Researcher: The target is a Ner winged helix-turn-helix DNA-binding domain-containing protein from Rhizobium: MHRPQQADKKTRNPVDRIEEMAAIKAKLLIAGKTLTKIDEEYKLSRGTAGTTLREPNIAGERAIAAALGTRPHLLWRTRYHASGLRKSPQPPANYERPPTMRQRQNDAAA

The starting minibinder has 64 residues: SKSYKELRAKVFLEFIKKIKDLQKKKNESEESAKKVLEEYVESLKDENPKKYEPGKEVVEYLFQ

Predicted structure:
């Protein structure tokens, strides 16, 4: 039906980024891939794959997606349009650290 | 309470923990991990119904 307007920057959704990061970590674990080996295999600077889980990094996104046998837009819905085109510029919220789920867990324990 | 997406994120985090526990056995295959996670999700139907549908979606996402 209706989707949020682009101008609605007040609607930040750190849960989307937390879920996205957790989902990618789970895929990596199932595939037996480590962030360190991805850096080495795809000739990334040390720590790049790990940084990519927390914030936009096109080289890391391509490497992680390749390691998982998929495409970046299927992994990062907050960073890519459904068409596969990377968002440019990236939403500023993508560079903010999301709160930990432990803090949210206490709020949701009702 | 919090949104459906928050429940789904929590399920992903729980799956990470379960997958790490399975990997300590070293003989764990992807098919065995899938089976364990599917059985966990089916138990949610009775034990934590709010997470049942999110859990089914997470299994589908991880193994599709």
């Amino acid at each position: 039906m209706h989707r949020p307007q682009q101008a609605d920057k007040k609607t930040r959704n750190p849960v989307d980024r937390i879920e996205e990061m957790a989902a990618i970590k789970a895929k990596l674990l199932i595939a037996g891939k480590t962030l360190t080996k991805i850096d080495e295999e795809y000739k990334l600077s040390r720590g790049t794959a790990g940084t990519t889980l927390r914030e936009p990094n096109i080289a890391g996104e391509r490497a992680i997606a390749a390691a998982l046998g998929t495409r970046p837009h299927l992994l990062w819905r907050t960073r890519y349009h459904a068409s596969g085109l990377r968002k440019s510029p990236q939403p500023p919220a993508n560079y903010e650290r999301p709160p930990t789920m432990r803090q949210r867990q206490n709020d949701a324990a009702a | 309470s919090k949104s459906y997406k928050e429940l789904r994120a929590k399920v992903f985090l729980e799956f990470i923990k379960k997958i790490k526990d399975l990997q300590k056995k070293k003989n764990e295959s992807e098919e065995s991990a899938k089976k364990v996670l599917e059985e966990y999700v089916e138990s949610l139907k009775d034990e934590n119904p709010k997470k049942y549908e999110p859990g089914k979606e997470v299994v589908e996402y991880l193994f599709q």

Where do they meet?

Modeller: Mainly along a target helix, acidic at Asp16 and Glu19, then hydrophobic across Ala22, Ala23, Ala26, Leu29 and Ile30. Binder helix 1 follows it, while helices 2 and 3 reach the Ile30 end. All structures and outcomes here are computed, not measured. Each round modifies the template, the best design so far, and is compared with it.

Researcher: Before I order R8Y with F12Y, does the pair hurt binding?

Modeller: Yes, predicted binding suffers, so the template stays. In binder helix 1, Arg8 forms a salt bridge with target Glu19, and Phe12 covers target Glu19, Ala22 and Ala23. The variant cannot be placed reliably. Losing the charge or burying a hydroxyl could be responsible.

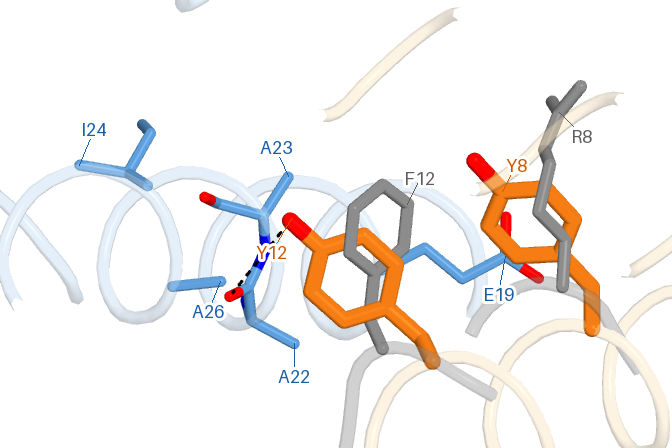
R8Y and F12Y near target Glu19, Ala22 and Ala23, with old side chains gray, new ones orange and target residues blue. Dashes in these pictures mark polar contacts in a single prediction; some don't hold up in repeat predictions, and the text doesn't count them.

Researcher: Does I16N with I19A favour or disfavour binding?

Modeller: It disfavours predicted binding and is dropped. These helix 1 isoleucines together cover target Ala22, Ala26, Leu29 and Ile30, and no dependable arrangement emerges without them. A polar amide and a lone methyl probably cover that hydrophobic surface poorly.

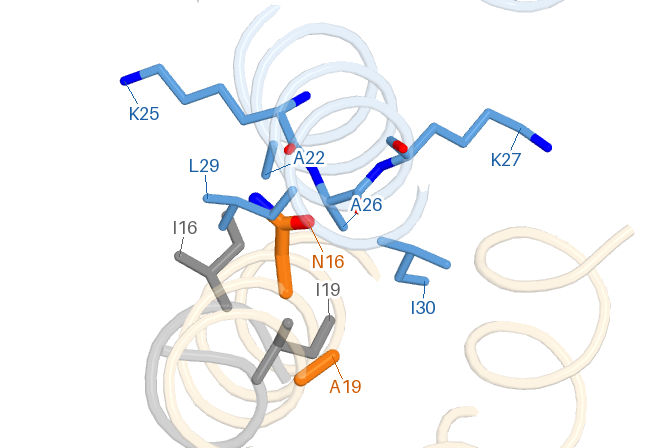
I16N and I19A, overlaid on the template's pose, near target Ala26, Leu29 and Ile30.

Researcher: With E6F and R8D, would the complex be more or less stable?

Modeller: Less stable, as modelled, so neither is kept. Binder Glu6, on helix 1, touches target Val15 and pairs with target Arg104. The variant's placement is uncertain, but neither new residue can preserve its salt bridge, and Asp8 might repel target Glu19.

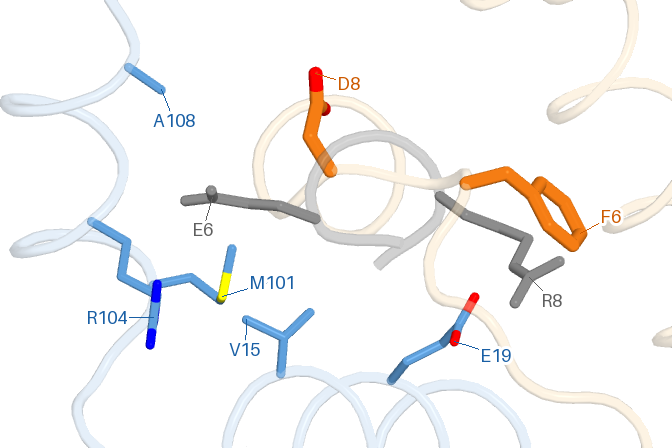
E6F and R8D, overlaid on the template's pose, near target Val15, Glu19 and Arg104.

Researcher: Is binding lost with K10V and F63M?

Modeller: No, predicted binding is roughly preserved, and the template stays. Binder Lys10 on helix 1 meets target Met101, and Phe63 on helix 3 meets target Ile30. Neither replacement keeps a consistent contact, suggesting both interactions are dispensable here.

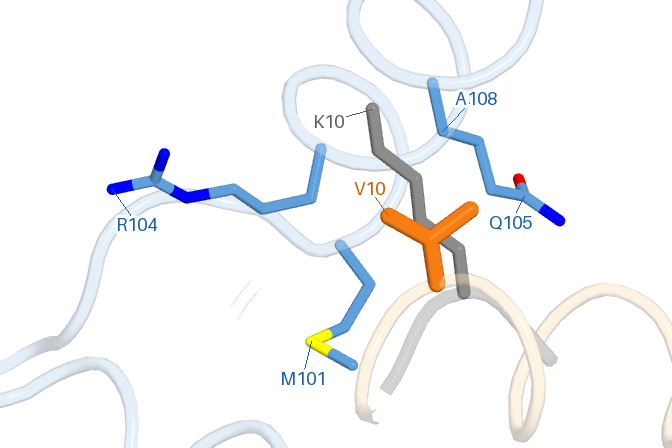
K10V near target Met101 and Arg104.

Researcher: Does Q23L reduce the binder's hold on the target?

Modeller: No, the predicted hold becomes far firmer, making this the template. Binder Gln23, on helix 1, hydrogen-bonds to the backbone of target Leu29, whereas leucine only grazes that residue. Leucine may suit the nonpolar surroundings, but the contacts do not explain so large a gain.

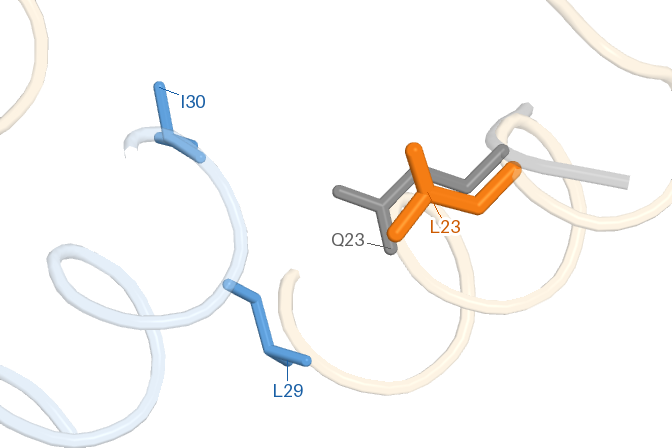
Q23L near target Leu29 and Ile30.

Researcher: Would F12A with I16V hurt binding?

Modeller: Yes, predicted binding suffers badly, and the pair is dropped. Binder Phe12 and Ile16 span the target helix from Glu19 to Leu29, and shrinking both leaves no convincing docking. The target's small alanines probably need bulk opposite them.

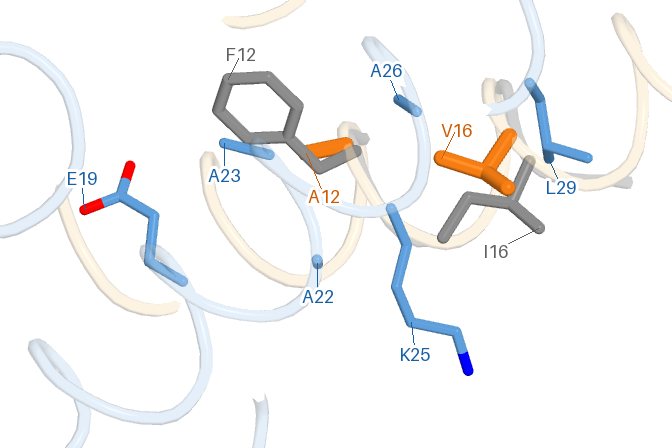
F12A and I16V, overlaid on the template's pose, near target Ala22, Ala23 and Ala26.

Researcher: Comment on whether L13I with I16V favours binding.

Modeller: It favours predicted binding, and both enter the template. On helix 1, Leu13 rests against target Ala22, while Ile13 just brushes target Ile18 and Ala22. Binder Val16 keeps target Ala22 and Ala26 and trades Leu29 for Lys25. Valine is tolerated here, which points to F12A as the likelier problem last round.

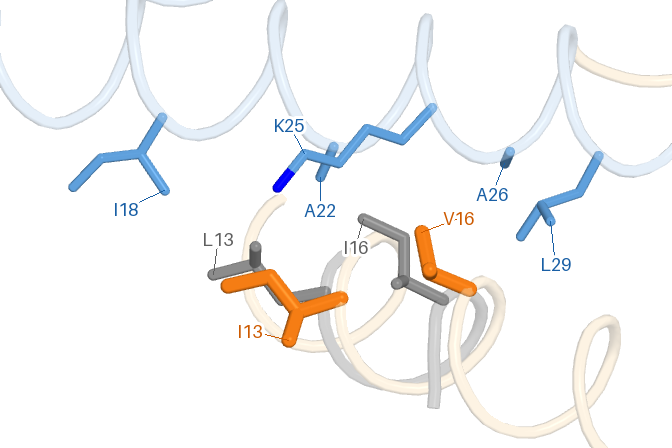
L13I and I16V near target Ile18, Ala22, Lys25 and Ala26.

Researcher: Would K10E and E30K make the complex more or less stable?

Modeller: More stable in the prediction, so both carry forward. Binder position 10 has no persistent contact before or after, and position 30, on helix 2, meets target Ile30 either way. The binder shifts, and its Tyr61 leaves target Ala23. These contacts leave the gain unexplained.

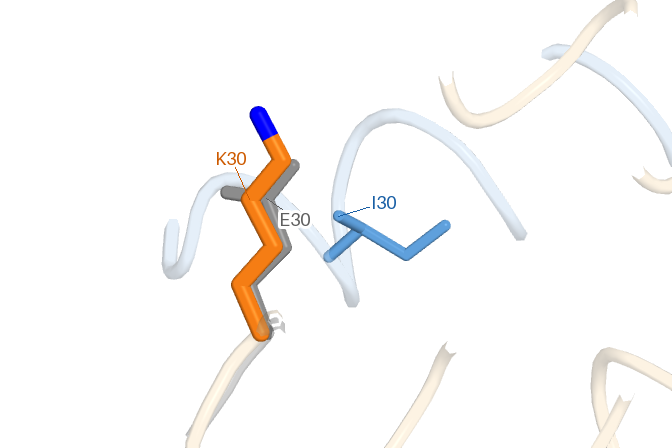
E30K near target Ile30, with the old binder overlaid on the new pose.

Researcher: Is binding lost with A9Q?

Modeller: Yes, predicted binding declines sharply, so alanine stays. Ala9, on helix 1, sits against target Glu19. Glutamine hydrogen-bonds to that residue and reaches target Met101, but the binder moves: its Phe12 loses target Glu19, and its Val16 loses target Ala22 and Lys25. The longer side chain seems to gain a hydrogen bond at the expense of neighbouring packing.

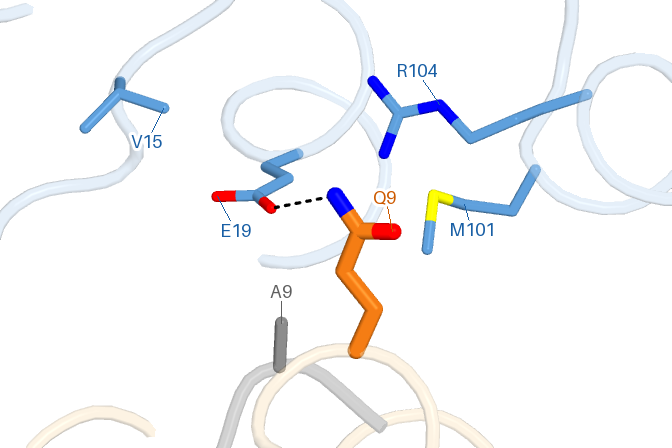
A9Q near target Glu19 and Met101.

Researcher: Do E6M and L62E loosen the hold?

Modeller: Yes, the modelled hold is greatly reduced, and both are discarded. Binder Glu6 touches target Val15, while Leu62 on helix 3 covers target Ala26 and Ile30. The variant has no reliable placement. Burying a carboxylate on that nonpolar patch is plausibly costly, though E6M may contribute.

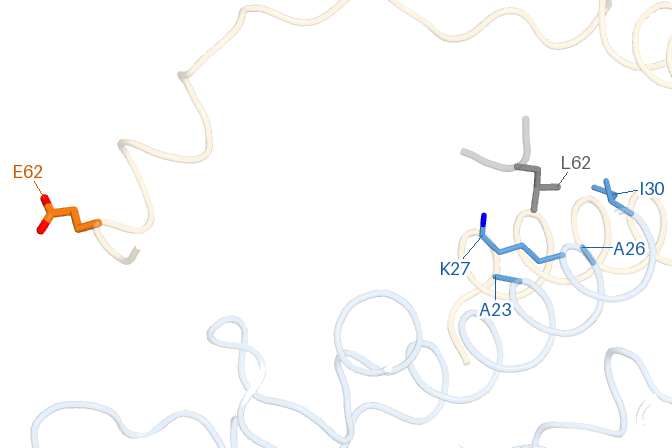
L62E, overlaid on the template's pose, near target Ala26 and Ile30.

Researcher: Before I order I13A with L62Y, does that hurt binding?

Modeller: Yes, predicted binding suffers heavily, so the template stands. Binder Ile13 lightly touches target Ile18 and Ala22, and Leu62 lies against target Ala26 and Ile30. With no trustworthy new arrangement, I can only suggest that alanine is too small or tyrosine too bulky and polar.

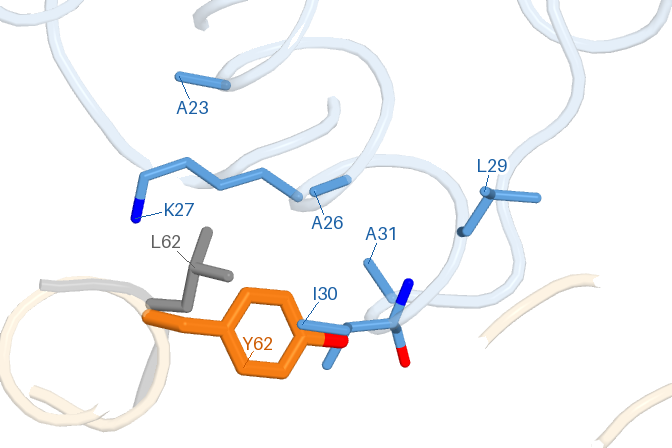
L62Y, overlaid on the template's pose, near target Ala26, Lys27 and Ile30.

Researcher: Does E6P with A9T favour or disfavour binding?

Modeller: It disfavours computed binding and is not kept. Binder Pro6 gives up target Val15, while Thr9 adds target Ile18 and hydrogen bonds to target Glu19. Proline may disturb helix 1, and branched threonine suits helices less than alanine does.

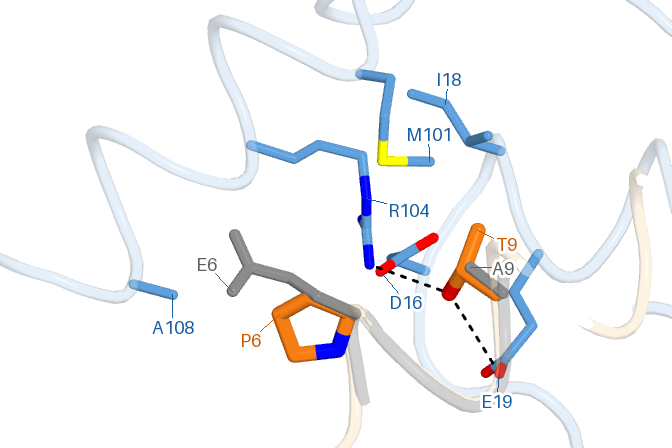
E6P and A9T near target Ile18 and Glu19, with the old binder overlaid on the new pose.

Researcher: With E6Q and F63A, is the complex more or less stable?

Modeller: Far less stable, as predicted, so neither stays. Binder Gln6 keeps target Val15 and adds Met101, but Ala63 loses target Ile30. Elsewhere, binder Ile19 also loses Ile30, Phe15 gains target Ala26 and Ile30, and Val16 trades target Ala22 for Leu29. This repacking may matter, since the pair containing F63M loses the same position 63 contact without evident cost.

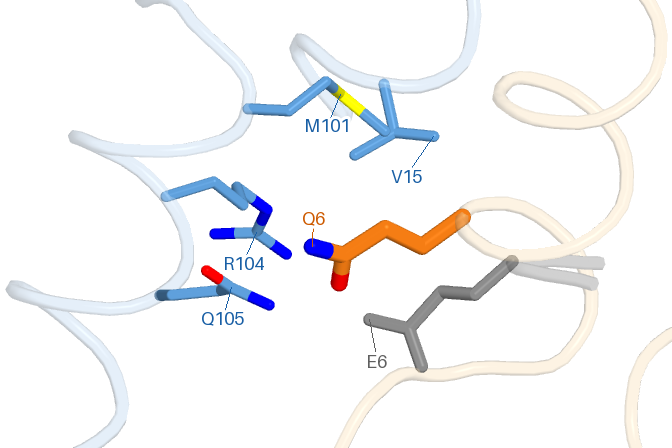
E6Q near target Val15 and Met101.

Researcher: Is binding lost with K5I and A9L?

Modeller: Yes, predicted binding falls steeply, leaving the template unchanged. On helix 1, Ile5 touches target Val15 but forfeits Lys5's salt bridge to target Asp16. Binder Leu9 adds target Ile18, while Val16 loses target Ala22 and Leu23 loses target Leu29. Lost charge pairing and crowding at position 9 are both plausible causes.

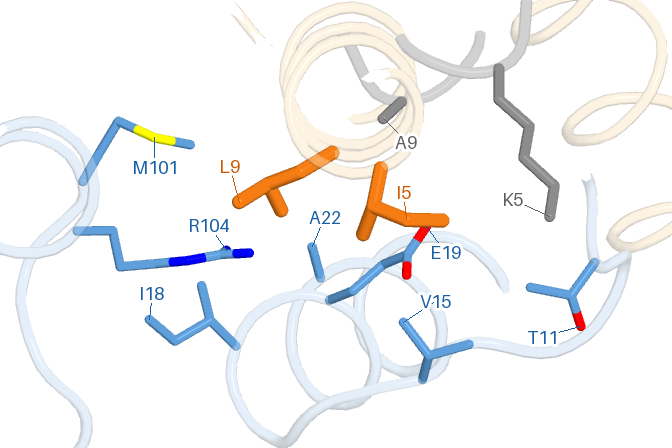
K5I and A9L near target Val15, Ile18 and Glu19.

Researcher: Do L23M and F63H reduce the hold?

Modeller: Yes, the predicted hold is much weaker, and both are dropped. In the template, Leu23 rests on target Leu29 and Phe63 on target Ile30. Binder Met23 only skims Ile30, His63 has no lasting contact, and the binder shifts, taking its Lys20 off target Leu29. Thinner hydrophobic coverage may be the reason.

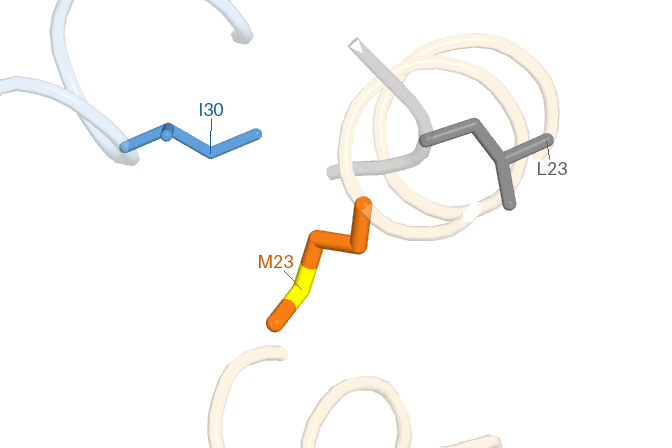
L23M near target Ile30, with the old binder overlaid on the new pose.

Researcher: Would K5R with I19L hurt binding?

Modeller: No, it actually helps predicted binding, and both join the template. Binder Arg5 keeps the salt bridge to target Asp16, despite approaching the like charge of target Arg12. Binder Leu19 adds target Ala26 to Leu29 and Ile30, and binder Lys24 gains Leu29. Fuller packing may explain it, though neither substitution is tested alone.

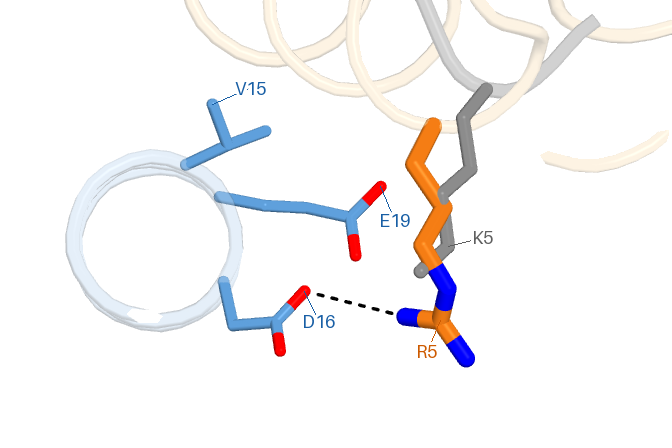
K5R near target Val15, Asp16 and Glu19.

Researcher: Comment on whether R8Y with I13K favours binding.

Modeller: It strongly disfavours predicted binding and is set aside. Binder Arg8 pairs with target Glu19, and Ile13 now rests on target Met101. The variant cannot be positioned with confidence. Tyrosine again removes the charge partner for Glu19, while lysine puts a charge at a nonpolar contact, and either could be costly.

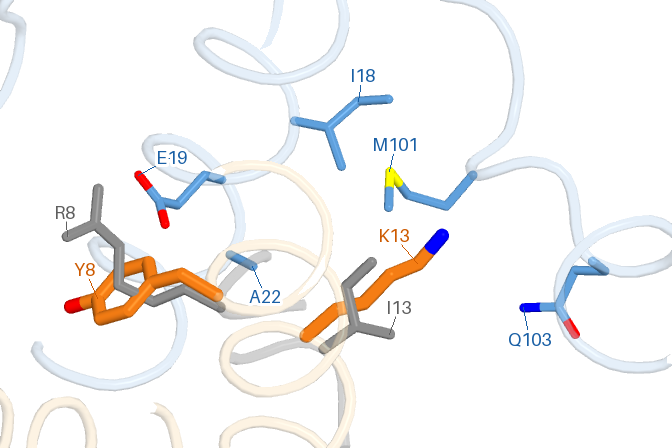
R8Y and I13K, overlaid on the template's pose, near target Glu19 and Met101.

Researcher: Would A9Y and Y61W leave the complex more or less stable?

Modeller: Much less stable, as modelled, so the template stays. On helix 3, Trp61 keeps Tyr61's packing and backbone hydrogen bond with target Lys27 and adds target Ala23. Binder Tyr9 adds target Met101. The binder shifts, bringing Phe12 onto target Ala26 and Arg5 away from target Arg12, but its Glu6 and Arg8 stop packing against target Val15 and Glu19, respectively. Bulk at position 9 is again the suspect.

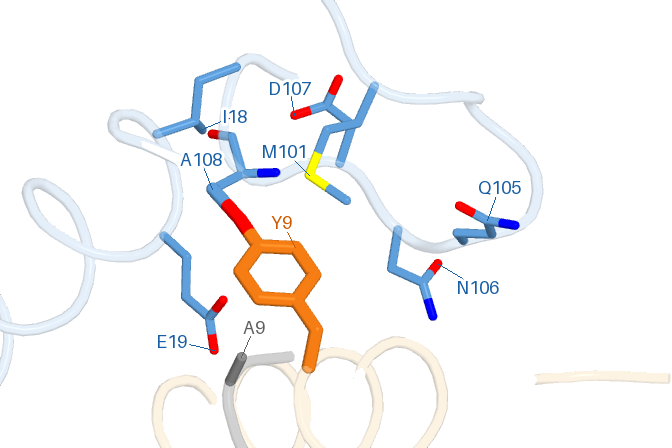
A9Y near target Glu19 and Met101.

Researcher: Which design is best overall?

Modeller: The one carrying K5R, K10E, L13I, I16V, I19L, Q23L and E30K. Its interface is confidently modelled, and its predicted binding is far better than at the start: SKSYRELRAEVFIEFVKKLKDLLKKKNESKESAKKVLEEYVESLKDENPKKYEPGKEVVEYLFQ

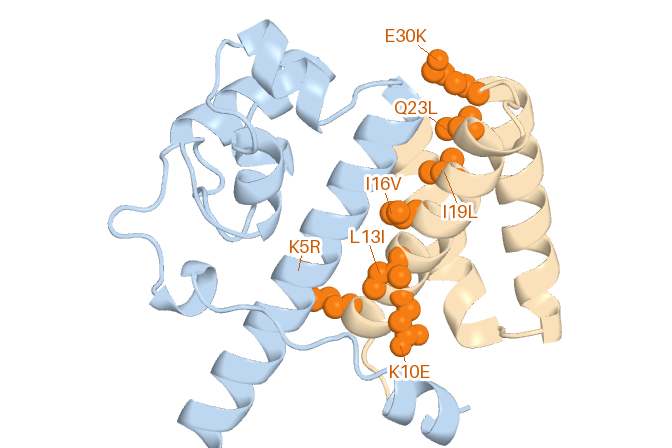
The final complex, with the target pale blue, the binder pale orange and side chains that differ from the start as orange spheres.

Researcher: What does this target want from a binder?

Modeller: At the acidic end, the predictions favour positive partners: binder Arg5 for target Asp16, and Arg8 for target Glu19. They favour alanine at binder position 9, where every larger residue tried fares worse despite added contacts, although only glutamine is tested alone.

Across the hydrophobic stretch, they favour binder Phe12 and Val16 over the target's alanines, a nonpolar residue at 13, and leucines at 19, 23 and 62 around target Leu29 and Ile30. Binder Tyr61 meets target Lys27, and Phe63 helps cover target Ile30. Q23L is the only gain traced to a single substitution.

The predictions argue against removing the charges at binder positions 5 and 8, enlarging 9, shrinking 12, or putting polar groups at 16 or 62, though most of that evidence comes from paired substitutions.